Sequence edits to an antibody Fv modelled against a cyanobacterial cupin

The target is a cupin from Cyanobacteriota, possibly a single domain of the protein.

Target sequence: MSERCLFRFGFIWIRQMSLLPGEATPWHYDLCHRITVVLQGHTLAIEYDDRMPTKNVTYKPVQIDWDKPSAHLHRAVNSSSEFYEELTIFFLDRPGLNPQPR

Starting heavy (HC) and light (LC) variable domains, each numbered sequentially: VH: QVQLQESGPGLVKPSETLSLTCTVSGYSIEFMDRFGWIRQPPGKGLEWIGSIDSEGYTSYNPSLKTRVTISVDTSKNQFSLKLSSVTAADTAVYYCAREYLDPDSFYVPYKPSGFIWGQGTMVTVSS VL: QSALTQPPSASGSPGQSVTISCTGTSSDIGLFDSVSWYQQHPGKAPKLMIYEVSKRPSGVPDRFSGSKSGNTASLTVSGLQAEDEADYYCSSHARYSRWVFGGGTKLTVL

Computed backbone of the complex, before any changes:
Amino acid sequence: MSERCLFRFGFIWIRQMSLLPGEATPWHYDLCHRITVVLQGHTLAIEYDDRMPTKNVTYKPVQIDWDKPSAHLHRAVNSSSEFYEELTIFFLDRPGLNPQPR
Amino acid sequence: QVQLQESGPGLVKPSETLSLTCTVSGYSIEFMDRFGWIRQPPGKGLEWIGSIDSEGYTSYNPSLKTRVTISVDTSKNQFSLKLSSVTAADTAVYYCAREYLDPDSFYVPYKPSGFIWGQGTMVTVSS
Amino acid sequence: QSALTQPPSASGSPGQSVTISCTGTSSDIGLFDSVSWYQQHPGKAPKLMIYEVSKRPSGVPDRFSGSKSGNTASLTVSGLQAEDEADYYCSSHARYSRWVFGGGTKLTVL
């Protein structure tokens, strides 16, 4: 996985992320609401650690999705033969991210 | 500051159900937090019992799974443990815990980290 | 029958370094970078010393350090002090939403 911060100010964090064929994100939770904009690629496999079935997702060109926080440990795998690239806009002040107290 | 406090009976009879509550203070547990129960028999090591998140998703130690129920009540800022059919082997200090939220990895995505522990409460199983 | 194996004891003199190992299966410790270490003084609750293999919470001195190679994690305590005498436990997030612990190591400062 390749990852680059494009913008971070206030409660907004914008990240560019890419996966070569066969690459995966780290295993992670998502605490934020976010918008995902698919820039390249068509297919991801979402794998879950807790024995939930793998979710295969197919994207349209320049698909924009709203994604809610997730309590399941998971990773995204580029299961295709094509390069995958997305832009992710994180909303860090949303209730699902309001970490109690610092 | 966030604090965890265990409460419940310190003495439970064999074959009965052990019931404990953890009260969280210093913040609301409505928001994607994860919590656990861990026990320590006298003079022995730590054993993870199970975990729950603020949405009620649970996971349990396979060795205890048939006897364990963990629940969360967000309106009371509490989570709880029930362990059924107890024996002397269940005598231990019981800790509630929350998963540590790294201030620098506060932002998503984030990885499983570790536990911040309550003070513990001794539960003795005796007739 | 701890899922993670630690030596039952370790010792060192003041000012020296001691390393405590923690070994398990790929499923229990090898796949995730979720190893944590706890210090427990007698009669006290465990204290988080290391999380995510090598990170320290605020307030933990930098003489506590962690690492992992394959299926073995290590806690190193450098510059040993009398107050470091305690029980130390490793823990890991394991596959299938489990947490596993080591059996503990009693660290003695000579």

All structures and outcomes here are computational predictions, and none comes from a binding experiment.

The first variant combines HC Y57K and HC P109Q, and is predicted to bind more strongly than the starting design. In CDR-H2, Tyr57 rests on target His72, whereas lysine hydrogen-bonds to the backbone of target Ala71. In CDR-H3, Gln109 keeps proline's packing on target His28 and adds hydrogen bonds to His28 and Asp30, which proline's side chain cannot make. The pose shifts, pairing the backbones of HC Val108 and target Leu31. Neither edit can be credited alone, and both enter the new reference.

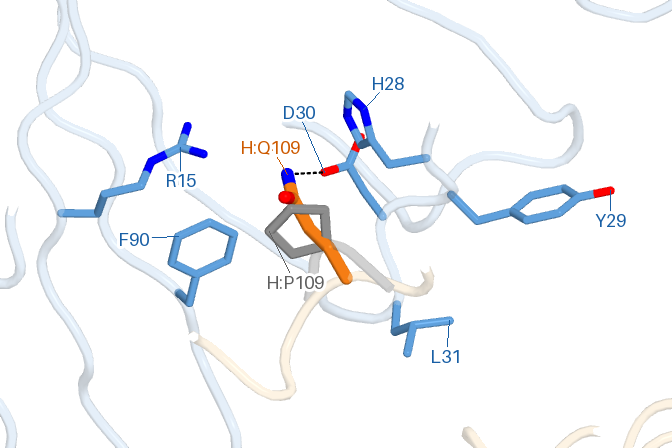
HC P109Q near target His28, Tyr29 and Asp30, with the old side chain gray, the new one orange and target residues blue. Only one of the repeated predictions is pictured each time, with dashes for its possible hydrogen bonds; a bond that most other predictions lack is treated as absent in the text.

With HC P103W and LC Y96Q, predicted binding weakens. Neither residue at HC position 103 engages the target steadily. In CDR-L3, Gln96 keeps the backbone hydrogen bond to target Asp49 but loses the tyrosine's packing against Asp50 and Arg51. That loss is a plausible cause, although replacing a proline could also disturb CDR-H3. The reference stands.

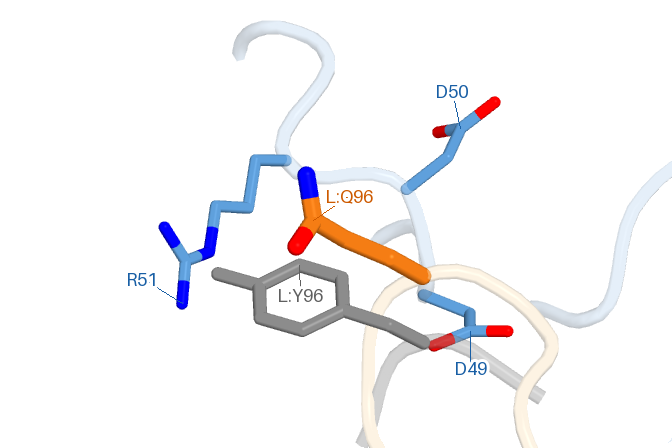
LC Y96Q beside target Asp49, Asp50 and Arg51.

Introducing HC R34Y decreases the computed affinity. Arg34 of CDR-H1 lies against target Tyr29, which the replacement only grazes, and LC Arg95 loses a hydrogen bond to the backbone of target Tyr48. A flexible, cationic side chain may meet the Tyr29 ring better than a rigid aromatic one can. Arg34 is retained.

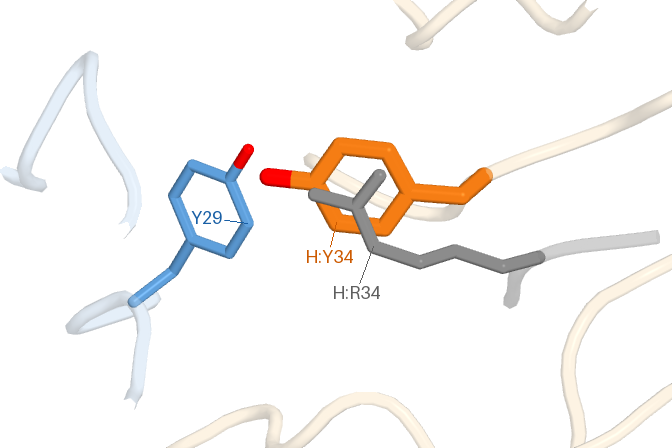
HC R34Y beside target Tyr29.

The HC Y110R variant is predicted to bind far more strongly than the reference. This CDR-H3 position keeps its backbone pairing with target Tyr29 and its packing on Leu31, while packing on Tyr29 drops away. Elsewhere, HC Met32 gains contact with target Pro69 and Ser70, and HC Phe106 with target Leu92. Exchanging the ring for a slimmer chain may let neighbouring residues settle, though the local contacts do not explain so large a gain. This variant becomes the reference.

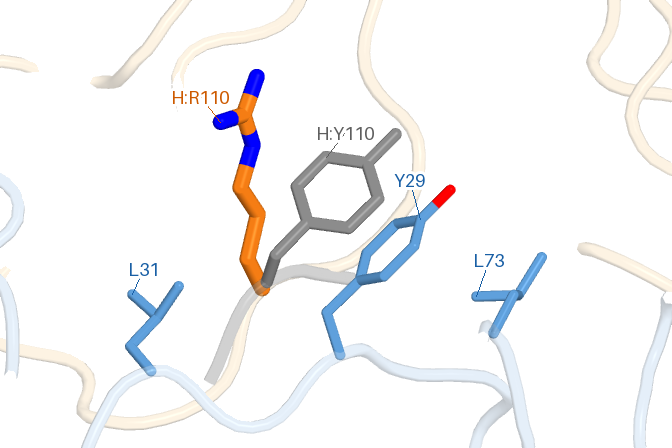
HC Y110R among target Tyr29, Leu31 and Leu73.

With HC R98T and LC S97N, modelled binding weakens. LC Asn97 makes the same backbone hydrogen bond to target Asp49 as serine, and HC position 98 has no stable target contact either way. HC Arg34 gains a hydrogen bond to target Tyr29, while HC Met32 leaves target Pro69. Arg98 may support the base of CDR-H3, but the edits are not separated. Both are dropped.

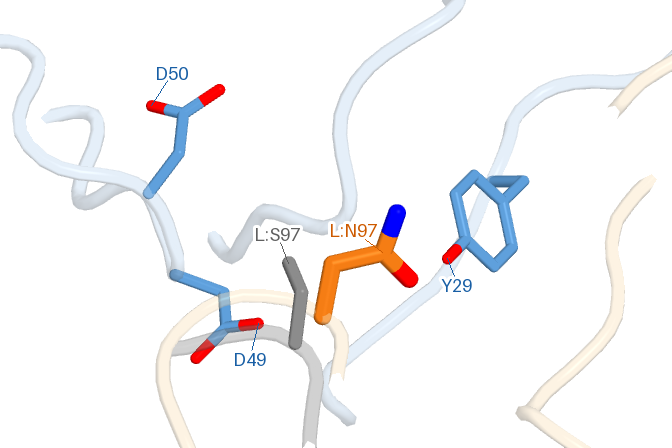
LC S97N near target Tyr29, Asp49 and Asp50.

Introducing HC D102L lowers the predicted affinity. Neither side chain holds a contact with the target, yet HC Phe106, further along CDR-H3, loses its packing on target Leu92. The effect is probably indirect, with aspartate favoring a loop shape or a solvent exposure that suits leucine less well. Asp102 stays.

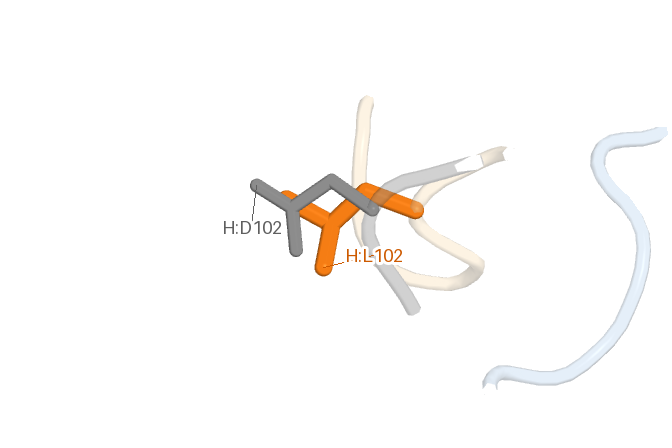
HC D102L, with no target residue close enough to be drawn.

The HC Y27D variant is expected to bind about as well as the reference. Neither tyrosine nor aspartate at this CDR-H1 position touches the target consistently, which may be why such a change in size and charge is tolerated. The edit is not carried forward.

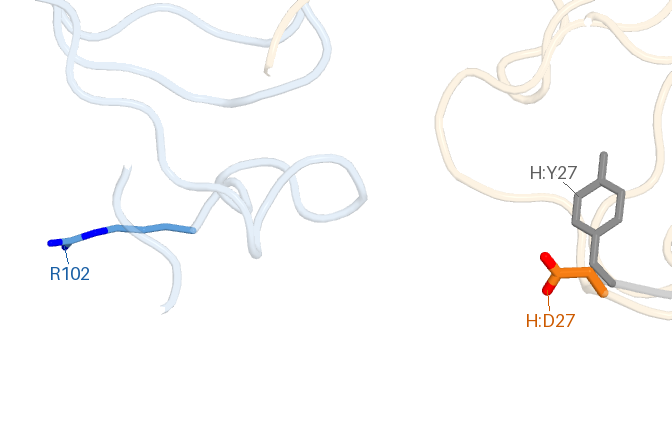
HC Y27D with target Arg102.

With HC Y27L and HC K57R, predicted binding holds steady. Leu27 again makes no lasting target contact. In the current reference, Lys57 forms a salt bridge with target Asp50 and a hydrogen bond to His72, whereas arginine merely brushes Ala71 and His72. Those polar contacts may contribute little, although a pair of edits could hide opposing effects. The reference is unchanged.

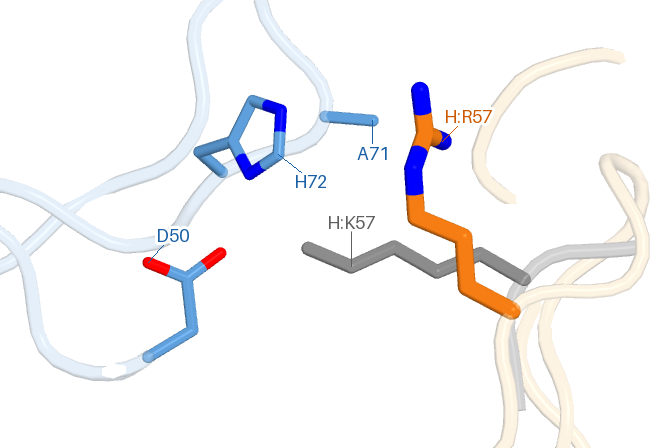
HC K57R near target Asp50, Ala71 and His72.

Introducing HC K57R alone leaves the computed affinity essentially unchanged. Arginine packs on target Ala71 in place of lysine's bonds to Asp50 and His72. This supports the view that those bonds are dispensable, perhaps because water competes for such polar groups. Lys57 is kept.

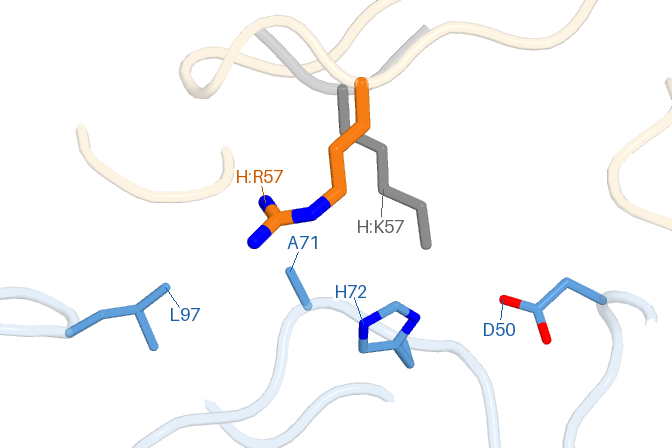
HC K57R with target Asp50, Ala71, His72 and Leu97.

The LC S97R variant is predicted to be neither appreciably stronger nor weaker than the reference. The backbone hydrogen bond to target Asp49 persists, and arginine adds packing on Asp49 and Asp50 without forming a salt bridge. The useful contact here appears to be the main-chain one, which serine already supplies. Ser97 remains.

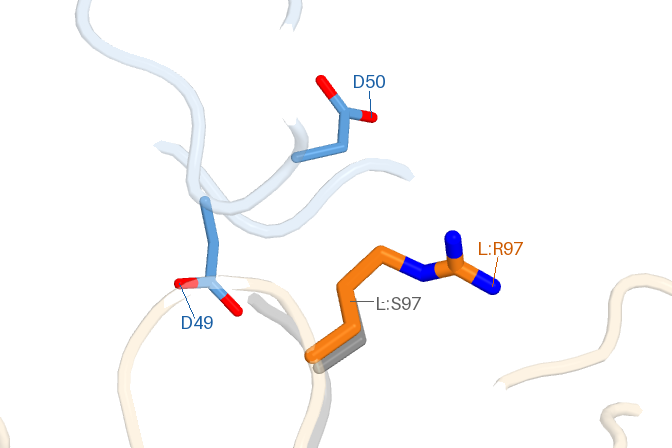
LC S97R beside target Asp49 and Asp50.

With LC H93R and LC Y96G, modelled binding weakens. In CDR-L3, Arg93 turns histidine's hydrogen bond to target Asp49 into a salt bridge, bonds to Tyr29 and stays against Leu73. However, LC Arg95 loses its own bridge to Asp49, and HC Lys57 its bridge to target Asp50, so charge pairing seems mostly redistributed. Gly96 keeps the backbone bond to Asp49 but cannot pack on target Arg51. Both replacements of Tyr96 thus accompany a decline, though neither is isolated. The reference stands.

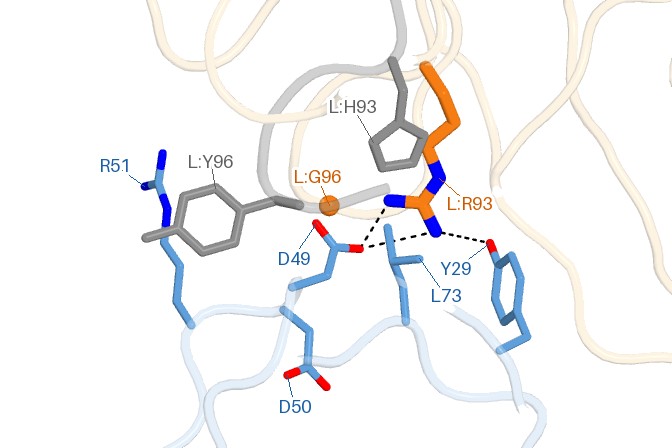
LC H93R and LC Y96G with target Tyr29, Asp49, Asp50, Arg51 and Leu73.

Introducing HC F106I and HC P112H sharply decreases the predicted affinity. In CDR-H3, Phe106 spreads over target Arg8, Trp13, Leu92 and Asn98, while the smaller, branched isoleucine reaches only Trp13. His112 preserves proline's contact with target Leu73 and adds packing and a hydrogen bond at Tyr29. HC Met32, meanwhile, moves from target Pro69, Ser70 and Ala71 to Tyr29. Lost aromatic coverage and a less constrained loop could both contribute. Neither edit is kept.

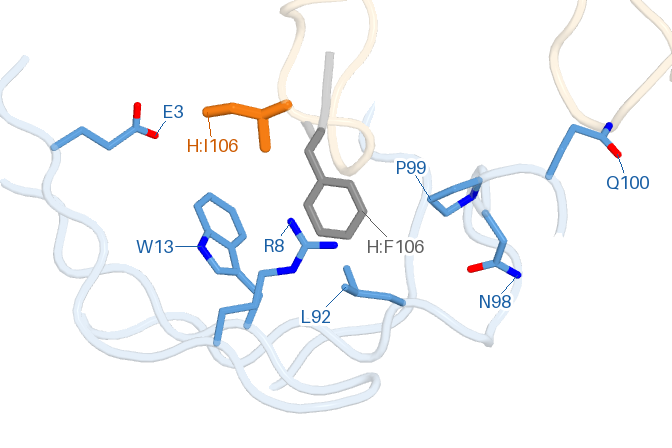
HC F106I among target residues including Arg8, Trp13, Leu92 and Asn98.

The variant with HC D102H and HC P112R is predicted to bind far more weakly than the reference. His102, like aspartate, has no persistent target contact, and Arg112 lies on target Tyr29 instead of Leu73. The pose shifts, separating HC Arg34 from target Tyr29, HC Met32 from Pro69 and HC Phe106 from Leu92. Both variants lacking Pro112 fare much worse, suggesting that its compact ring sets the loop, but each carries another edit. Both edits are discarded.

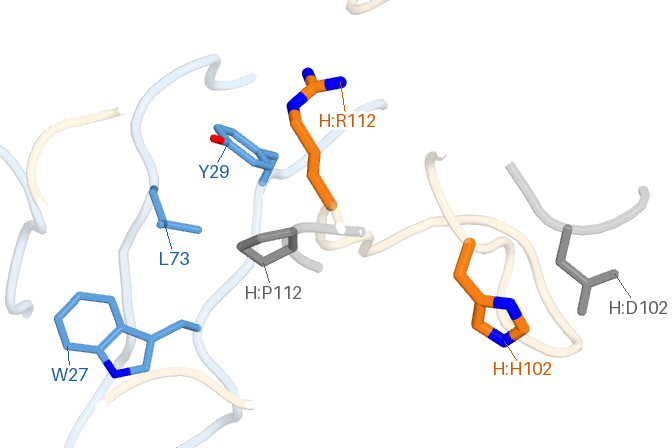
HC P112R and HC D102H with target Trp27, Tyr29 and Leu73.

With HC Y107W and LC F32G, computed binding weakens. Tyrosine and tryptophan at HC position 107 both only skim the target around Leu31. In CDR-L1, glycine gives up all of Phe32's packing on target Trp27, Asp49 and Leu73, and LC His93 also loses Asp49 and Leu73. Removing the phenyl ring is the likelier cause, though it is not tested alone. The reference is retained.

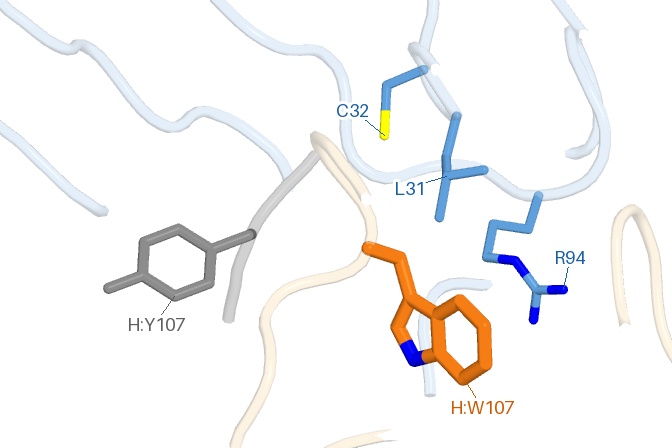
HC Y107W near target Leu31, Cys32 and Arg94, with the old binder laid onto the new pose.

Introducing HC V108Y increases the predicted affinity. Tyrosine keeps valine's backbone pairing with target Leu31 and its packing on Trp13 and Phe90, gives up Cys32, and hydrogen-bonds to Glu3. A ring tipped with a hydroxyl seems well suited to this aromatic patch with an acidic edge. HC Tyr107 takes over from HC Phe106 on target Trp13, and the gain comes despite HC Lys57 losing its bonds to target Asp50 and His72. This variant becomes the reference.

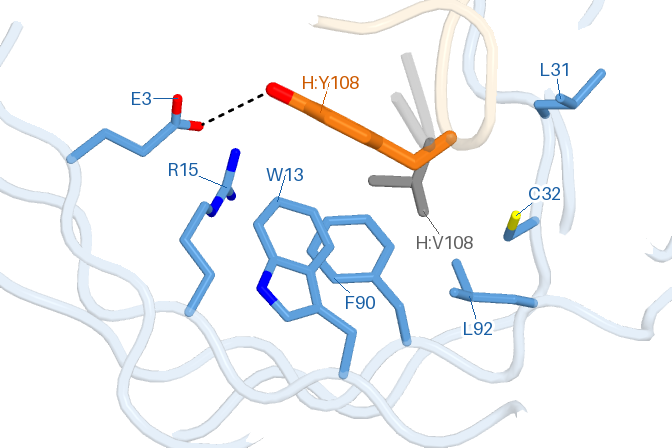
HC V108Y among target residues including Glu3, Trp13, Leu31 and Phe90.

The HC Y107H variant is predicted to be a weaker binder than this reference. Tyr107 now packs on target Trp13, Leu92 and Pro99, whereas histidine makes only glancing contact with Leu31 and Cys32. The smaller, more polar ring probably covers this hydrophobic surface less well, and the return of HC Phe106 to Trp13 does not compensate. Tyr107 is kept.

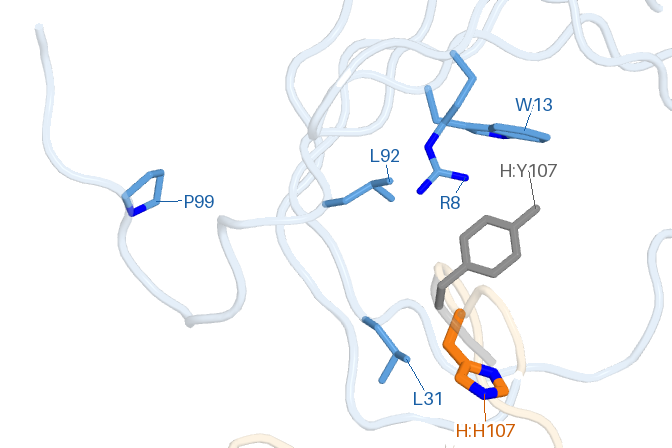
HC Y107H near target Arg8, Trp13, Leu31, Leu92 and Pro99.

The best design carries HC Y57K, V108Y, P109Q and Y110R, with the LC unchanged. It is predicted to bind far more strongly than the starting design, through a confidently modelled interface.

Final sequence: VH: QVQLQESGPGLVKPSETLSLTCTVSGYSIEFMDRFGWIRQPPGKGLEWIGSIDSEGKTSYNPSLKTRVTISVDTSKNQFSLKLSSVTAADTAVYYCAREYLDPDSFYYQRKPSGFIWGQGTMVTVSS VL: QSALTQPPSASGSPGQSVTISCTGTSSDIGLFDSVSWYQQHPGKAPKLMIYEVSKRPSGVPDRFSGSKSGNTASLTVSGLQAEDEADYYCSSHARYSRWVFGGGTKLTVL

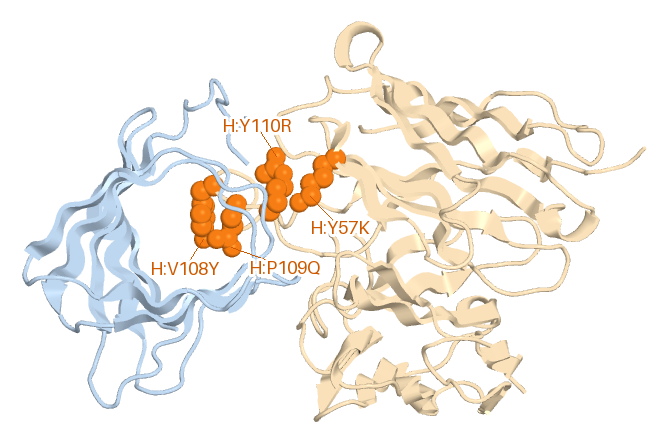
The final complex, with the target pale blue, the binder pale orange and side chains that differ from the start as orange spheres.

The predictions favor a CDR-H3 that pairs its backbone with target Tyr29 and Leu31, through HC positions 110 and 108. Arginine is much preferred to tyrosine at HC 110, and tyrosines at HC 107 and 108 suit the hydrophobic surface around target Trp13, Phe90 and Leu92, with Tyr108 also reaching Glu3. HC Gln109 lies on target His28, HC Arg34 on Tyr29, and HC Met32 along Pro69 to Ala71. The LC surrounds target Asp49 with hydrogen bonds, and its aromatic Phe32 and Tyr96 cover target Trp27 and Arg51, respectively.

The predictions disfavor tyrosine at HC 34, histidine at HC 107, and leucine at HC 102, even though that position makes no steady contact. On the weaker evidence of paired edits, they also argue against replacing HC Pro112 or removing the rings of HC Phe106, LC Phe32 and LC Tyr96. HC positions 27 and 57 tolerate the replacements tried against the later reference, and extra positive charge near target Asp49 shows no predicted benefit.